A lone tryptophan stands out among the phenylalanines and leucines of this largely helical site, with a few lysines and an arginine along its margins. The target was a ubiquinone biosynthesis O-methyltransferase from Bacteroidales, possibly just one domain of it. Every structure and binding outcome here was computed, and none was measured.

Target sequence: MNDFCYVGAETLEIMAGAEKYNAYLERLVLKYIESGKSGNITVLDIGAGIGTFAKKISAKGYQVHCIEPDLQQSEQIKELGLLVDTSIENIDNNSVDFIYSLNVLEHIENDEEIFKVWTGKLKQGGSILIYVPAFNVLYSSFDKSVGHFRRYRKSRLIEIFKEAGLHIEEVRYADTIGFFVSLLYKWINKGNGKINKNSLKFYDKYLFPFNRLFDFLFSKYIGKNVFAVGKRI

Starting binder: SSSARAALRRRIWRRLKRRLARILSGASRATRRAFRRAARVYDRLLANDGDDGDDDADALAEAFADFFRAMLEENPNYVIDFFRVFF

Here is the predicted structure of the unmutated complex.
Amino acid sequence: MNDFCYVGAETLEIMAGAEKYNAYLERLVLKYIESGKSGNITVLDIGAGIGTFAKKISAKGYQVHCIEPDLQQSEQIKELGLLVDTSIENIDNNSVDFIYSLNVLEHIENDEEIFKVWTGKLKQGGSILIYVPAFNVLYSSFDKSVGHFRRYRKSRLIEIFKEAGLHIEEVRYADTIGFFVSLLYKWINKGNGKINKNSLKFYDKYLFPFNRLFDFLFSKYIGKNVFAVGKRI
Amino acid sequence: SSSARAALRRRIWRRLKRRLARILSGASRATRRAFRRAARVYDRLLANDGDDGDDDADALAEAFADFFRAMLEENPNYVIDFFRVFF
Repeated sequence: MNDFCYVGAETLEIMAGAEKYNAYLERLVLKYIESGKSGNITVLDIGAGIGTFAKKISAKGYQVHCIEPDLQQSEQIKELGLLVDTSIENIDNNSVDFIYSLNVLEHIENDEEIFKVWTGKLKQGGSILIYVPAFNVLYSSFDKSVGHFRRYRKSRLIEIFKEAGLHIEEVRYADTIGFFVSLLYKWINKGNGKINKNSLKFYDKYLFPFNRLFDFLFSKYIGKNVFAVGKRI
Repeated sequence: SSSARAALRRRIWRRLKRRLARILSGASRATRRAFRRAARVYDRLLANDGDDGDDDADALAEAFADFFRAMLEENPNYVIDFFRVFF
């Protein structure tokens, strides 16, 4: 699922910054796994796609269990040597220490209901991280084409987490440069065009080294994505 | 220090804002107005180094969206110039 987000209409940003974007997501997930409990940590990756991200987390020494409904993708996860199930219903309640789900919840019409099912899998004291697209102003034909029902705001994630009975540890916007690139894609794509090669070369040579400046200035307030972390008490 | 980081953020933004104003000095009234609105919204958020509600985040997102649309519609090179200001 997450790997498919790099094949879409955001090709310019993905091609130029995908390595750093994936490294950011890896560090983010690891940060909140590591802030949790000692001992043998059981981790659930909901919507694991072809499993490349889960493999990276597993390589850090965590027991990663993937949930991926697509049969072909779940077979690829098995080929990577990871435990996978096609349904969240195969996971025992109160059984995992940490859940992460990256770019999944926006595909689910009844996001509140499924989120409660996911959190039910957490042990007491376990934590969940949700990372999703932010801001309706960024909603475009790309979102429709990939089946996004919505984009999120901090308040919506806070509401979902509270309704599931979680203590909220963090809620933040992320990927500030992605916000601006998404605006360009949304409106340039209306002109029947792709982002031209000069813009791609400009991004690669000039924006990439200053990516952190955009985050320093704006990530408190805006971003292409929003994430929340909550703990089951 | 969270206070020191906030002060640095305001100082850097002030410099960038001046550079953008110079670049856009020849732009249409509509584009300059969109820039000033985005700048005012962000200035307000920087002044309030506290809890920001969804309304403030939405106001900034919409103001930047309007600003980028105005630049793109008038002269796409303004968008390139916007990113160049950060160098």

The binder had four helices and 87 residues, so every residue numbered above 87 here belongs to the target. Each round edited the current lead, initially the starting binder, and was compared with it.

## Round 1: positions 53 and 65

G53T/A65D was expected to enhance affinity and became the current lead. In helix 3, Ala65 had rested against the target's Leu183 and Trp187. Aspartate kept both, reached Val137, formed a salt bridge with Lys186 and hydrogen-bonded to Trp187. Loop position 53 made no steady contact either way, so Asp65 was the likelier contributor, though it was not tested alone.

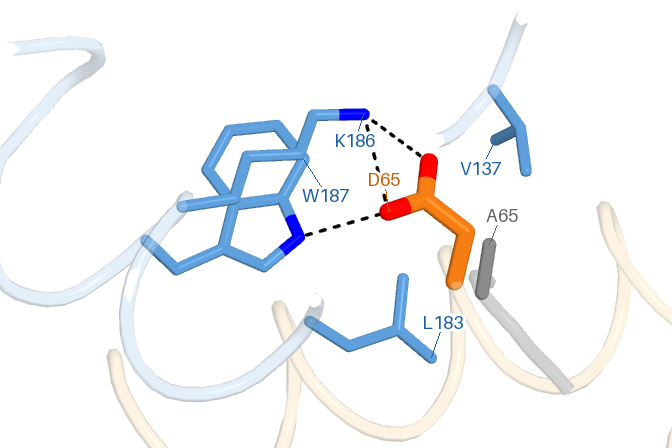
A65D beside target Val137, Leu183, Lys186 and Trp187, with the old side chain gray, the new one orange and target residues blue. Each close-up shows one of several predicted models, with close polar atoms joined by dashes; the discussion ignores those that don't recur across predictions.

## Round 2: positions 12, 84 and 87

I12L/R84S/F87Q left predicted affinity about the same, and the edits were dropped. Leucine in helix 1 met the target's Phe216 and Leu217 just as isoleucine had. Position 84 had no lasting contact, and the terminal Gln87 still lay against Phe210, suggesting that an aromatic ring was dispensable there.

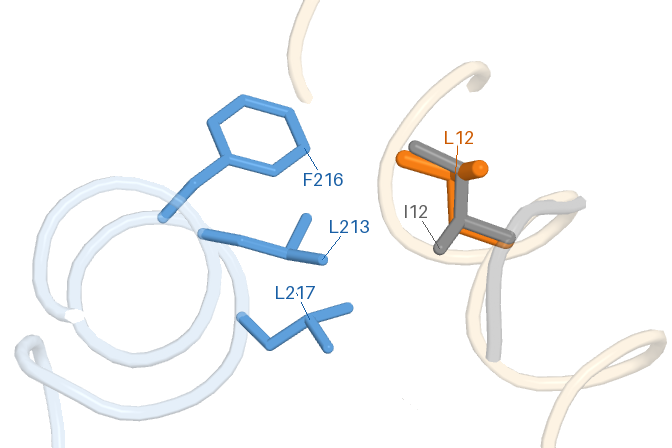
I12L with target Leu213, Phe216 and Leu217.

## Round 3: positions 16, 42 and 52

No real change in affinity was expected from L16R/Y42T/D52T, so the current lead stayed. In helix 2, Thr42 kept the target's Phe218 but lost tyrosine's contact with Tyr221 and its hydrogen bond to the Leu217 backbone. In the following loop, Thr52 gave up a salt bridge with Lys154 and hydrogen-bonded to the Lys220 backbone. Position 16 only grazed the target. The lost bonds were apparently expendable or offset.

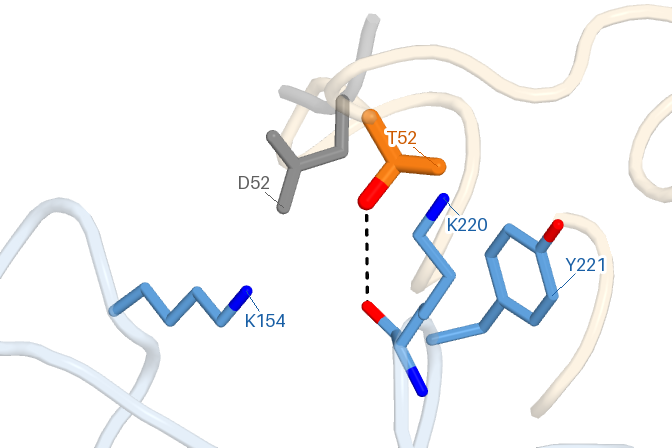
D52T with target Lys154, Lys220 and Tyr221.

## Round 4: positions 45 and 68

With L45V/F68M, expected affinity held steady, and neither edit was kept. Val45 still touched the target's Tyr221, though without the backbone hydrogen bond. Met68, in helix 3, retained Leu183 and Leu184 but lost Phe180. A flexible hydrophobic chain seemed an adequate substitute for the ring.

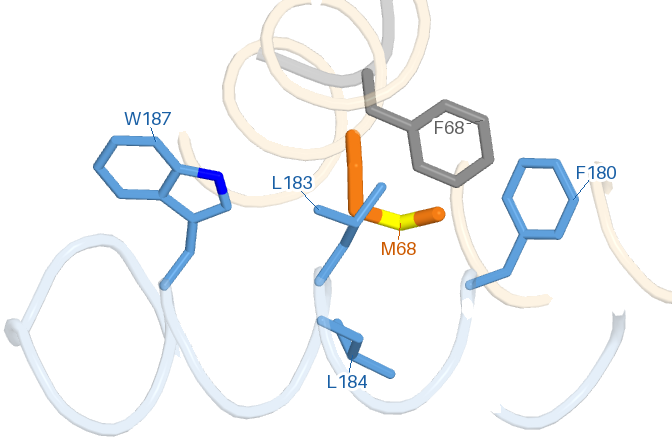
F68M with target Phe180, Leu183, Leu184 and Trp187.

## Round 5: positions 12, 54 and 69

I12V/D54E/R69H was predicted to bind about as well as the current lead, which remained. Glu54, early in helix 3, preserved the salt bridge to the target's Arg153 and exchanged a hydrogen bond with Ser155 for others, including to Tyr173 and the Lys154 backbone. The smaller Val12 only brushed Phe216 and Leu217, while His69 stayed against Trp187.

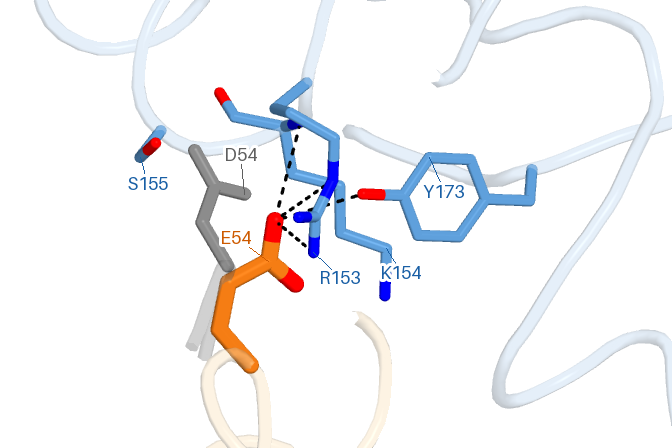
D54E with target Arg153, Lys154, Ser155 and Tyr173.

## Round 6: positions 58 and 79

The conservative pair D58E/V79I had no clear effect on predicted affinity and was set aside. Glu58 maintained helix 3's salt bridge to the target's Arg153, and Ile79 in helix 4 touched Leu184 as valine had. Both positions seemed to have room for an extra carbon.

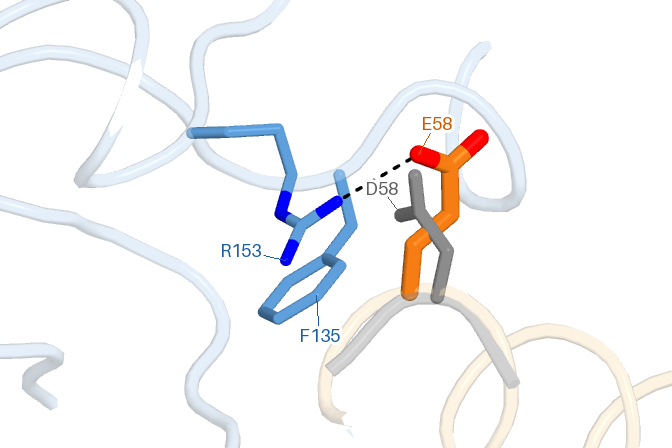
D58E with target Phe135 and Arg153.

## Round 7: positions 2 and 52

S2P/D52F was expected neither to enhance nor to reduce affinity, and was not adopted. Position 2 had no stable target contact. Phe52 stayed against the target's Lys220 and Tyr221 but could not pair with Lys154, a second hint that this salt bridge mattered little.

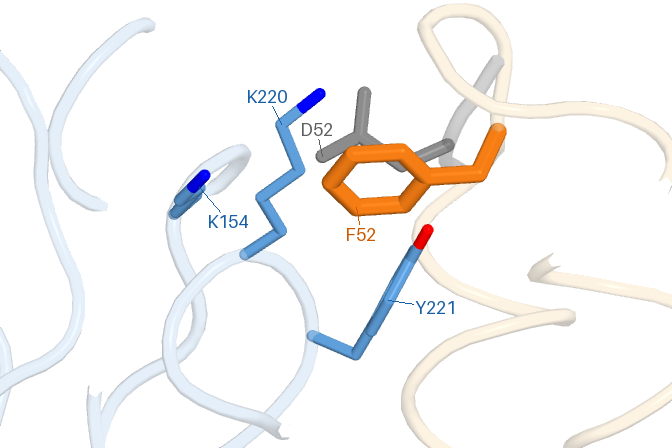
D52F with target Lys154, Lys220 and Tyr221.

## Round 8: positions 42 and 86

Y42R/F86M was expected to reduce affinity and was discarded. Arg42 kept the hydrogen bond to the target's Leu217 backbone but lost Tyr221. In helix 4, Phe86 had spanned Leu213, Phe214, Leu217 and Phe218, whereas methionine reached only the phenylalanines. Since Thr42 had also lost Tyr221 without evident cost, thinner packing at 86 was a plausible cause, although arginine's charge may have contributed.

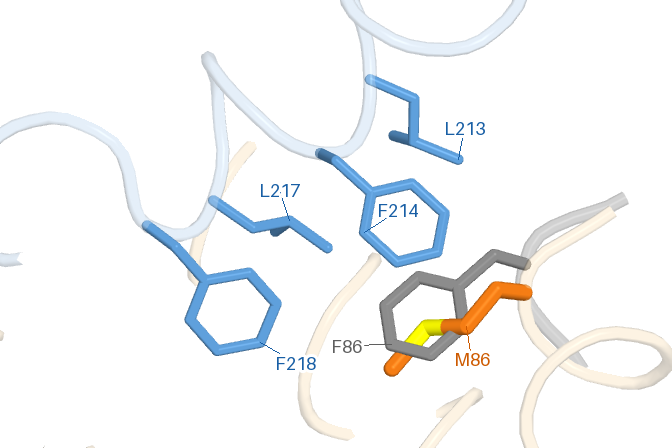
F86M with target Leu213, Phe214, Leu217 and Phe218.

## Round 9: positions 8 and 42

A large reduction in affinity was expected from L8F/Y42P, which was rejected. Phe8 met the target's Phe216 as leucine had. Pro42 retained only Phe218, but so had the tolerated threonine, so its contacts did not explain the drop. Proline lacks a backbone NH and may have distorted helix 2, or the bulkier Phe8 may have shifted helix 1.

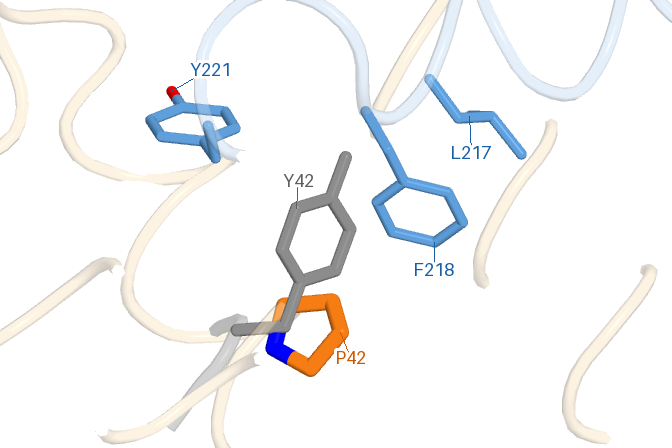
Y42P with target Leu217, Phe218 and Tyr221.

## Round 10: positions 57, 60 and 86

A57G/L60F/F86R was expected to reduce affinity sharply, and the current lead stood. In helix 3, Gly57 only skimmed the target's Phe135, where alanine had rested. Phe60 left Tyr221 for Phe180 and Phe218, while the binder's Phe64 lost Phe218, perhaps through crowding. Arg86 abandoned the hydrophobic cluster around Phe214 and touched only Phe210. A charge would suit that cluster poorly, but any of these edits could have hurt.

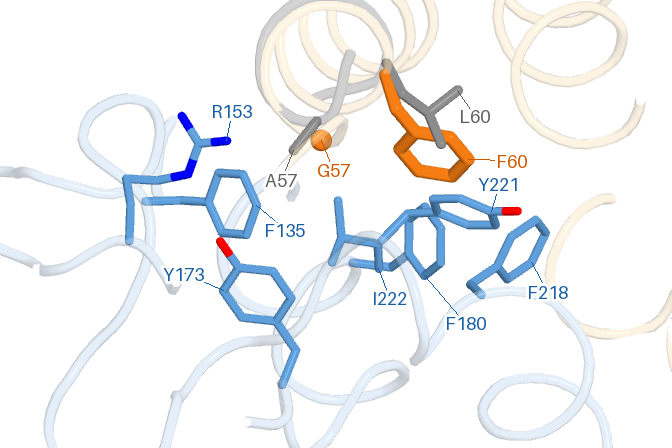
L60F and A57G with target Phe135, Phe180, Phe218, Tyr221 and Ile222 among the surrounding residues.

## Round 11: positions 50, 69 and 83

Predicted affinity fell steeply with G50D/R69L/F83E, and all three were dropped. Phe83 in helix 4 had nestled among the target's Ile177, Phe180, Val181 and Phe214. Glutamate lost them all and touched Phe202 instead, probably because burying a carboxylate is costly. Loop residue Asp50 also lost glycine's backbone hydrogen bond to Lys220, while Leu69 remained against Trp187.

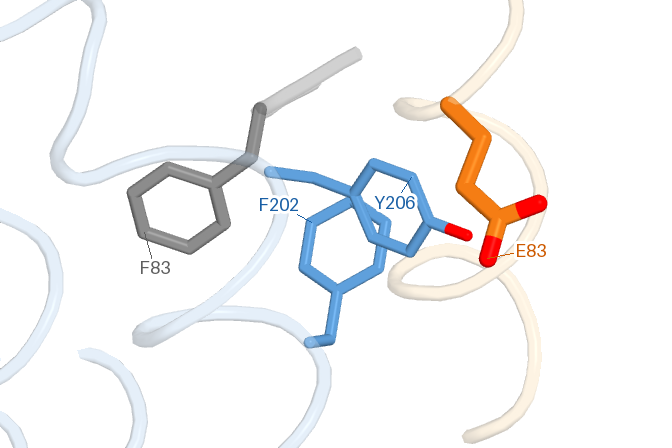
F83E with target Phe202 and Tyr206, the old binder overlaid on the new pose.

## Round 12: positions 53 and 65

T53S/D65A was expected to reduce affinity, so the current lead was retained. Alanine touched only the target's Leu183, giving up Val137, the Lys186 salt bridge and the Trp187 hydrogen bond. Position 53 again made no steady contact. This near reversal of round 1 strengthened the case for Asp65.

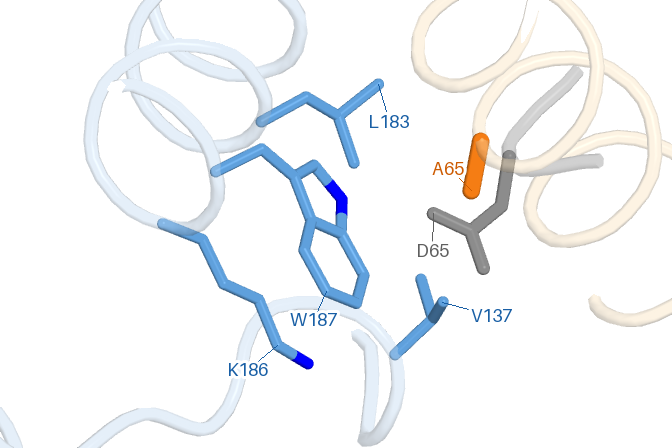
D65A with target Val137, Leu183, Lys186 and Trp187.

## Round 13: positions 5 and 87

For R5V/F87Y, the prediction was essentially unchanged affinity, and the pair was not carried forward. Val5 in helix 1 lay against the target's Phe216 as arginine had. Tyr87 added Tyr206 and Leu207 to its contact with Phe210, without apparent benefit, consistent with a permissive chain end.

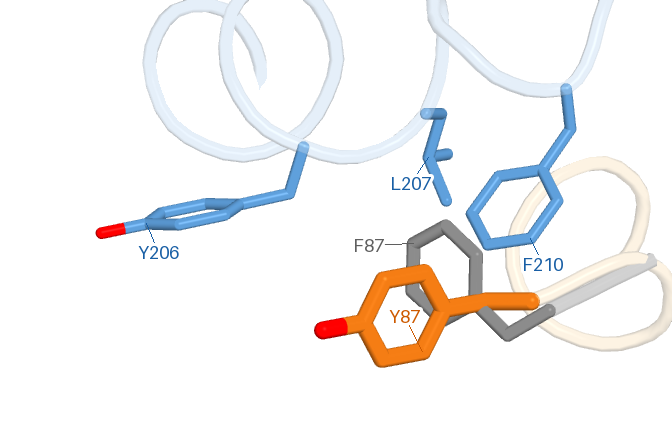
F87Y with target Tyr206, Leu207 and Phe210, the old binder overlaid on the new pose.

## Round 14: positions 45 and 64

L45W/F64V was expected to reduce affinity and went no further. From helix 3, Phe64 had bridged the target's Phe180, Phe218 and Ile222. Valine kept Phe180 and met Phe179 and Leu183, but lost the other two, plausibly leaving a gap. Trp45 stayed on Tyr221 without the backbone hydrogen bond, as the tolerated valine had, though its bulk could also have mattered.

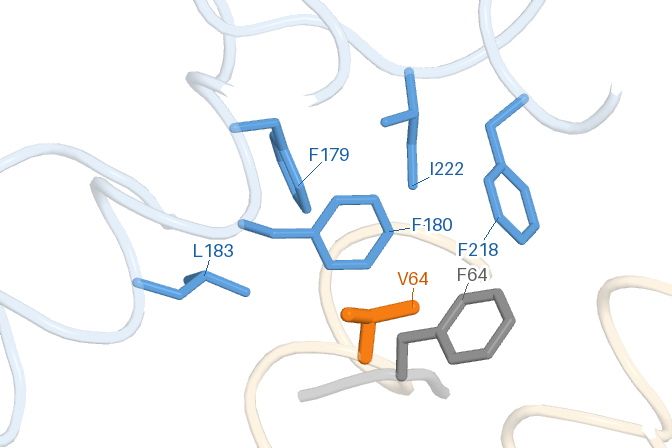
F64V with target Phe179, Phe180, Leu183, Phe218 and Ile222.

## Round 15: positions 52, 57 and 58

D52Y/A57W/D58R was expected to reduce affinity greatly and was abandoned. Arg58 replaced a salt bridge to the target's Arg153 with a close, presumably repulsive pairing of positive charges. Bulky Trp57 left Phe135 for Tyr173. Tyr52 lost the Lys154 salt bridge, but that loss had been tolerated before, pointing toward 57 or 58.

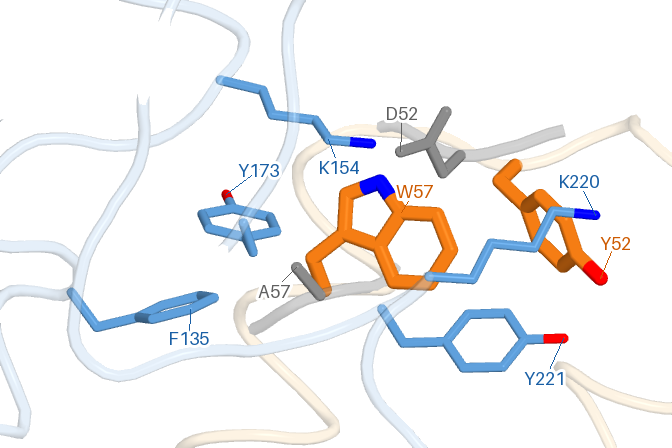
A57W and D52Y with target Phe135, Lys154, Tyr173, Lys220 and Tyr221.

## Round 16: positions 52, 57 and 58

D52T/A57N/D58E was expected to enhance affinity and became the current lead. Asn57 kept alanine's contact with the target's Phe135, added Tyr221 and hydrogen-bonded to Tyr173. Glu58 preserved the Arg153 salt bridge and reached Phe135, while Thr52 retained only Tyr221. Both Thr52 and Glu58 had appeared in neutral rounds, making Asn57 the likeliest contributor, though the edits may have cooperated.

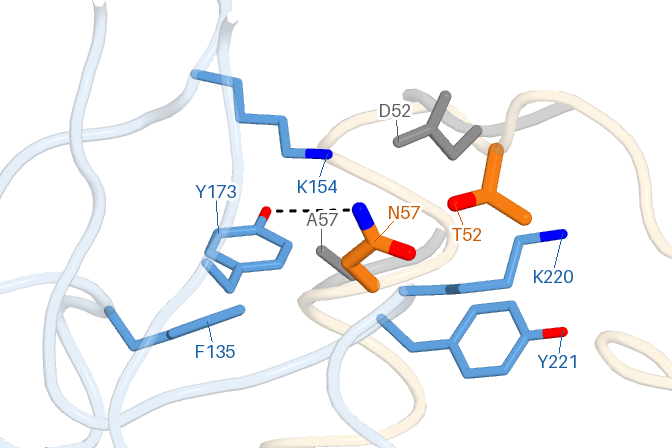
A57N and D52T with target Phe135, Lys154, Tyr173, Lys220 and Tyr221.

## What this target wants

The best design carried D52T/G53T/A57N/D58E/A65D. It was expected to bind far more tightly than the starting binder, with a confidently modelled interface.

Final binder: SSSARAALRRRIWRRLKRRLARILSGASRATRRAFRRAARVYDRLLANDGDTTDDDNEALAEAFDDFFRAMLEENPNYVIDFFRVFF

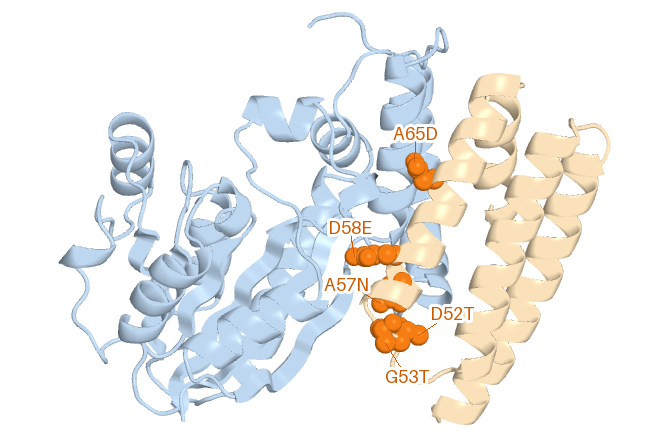
The final complex, with the target pale blue, the binder pale orange and side chains that differ from the start as orange spheres.

The predictions favored large hydrophobic side chains at binder positions 64, 83 and 86, covering the target's Phe180, Phe214 and Phe218. Around that core, they favored acids at 54 and 58 facing Arg153, aspartate at 65 beside Lys186 and Trp187, and a compact hydrogen-bonding residue at 57 near Tyr173. Positions 12, 52, 68 and 87 were more forgiving.

Because edits came in groups, the warnings remain inferences. The predictions disfavored charged or smaller side chains replacing those core phenylalanines, positive charge facing Arg153, glycine or tryptophan at 57, and proline within helix 2.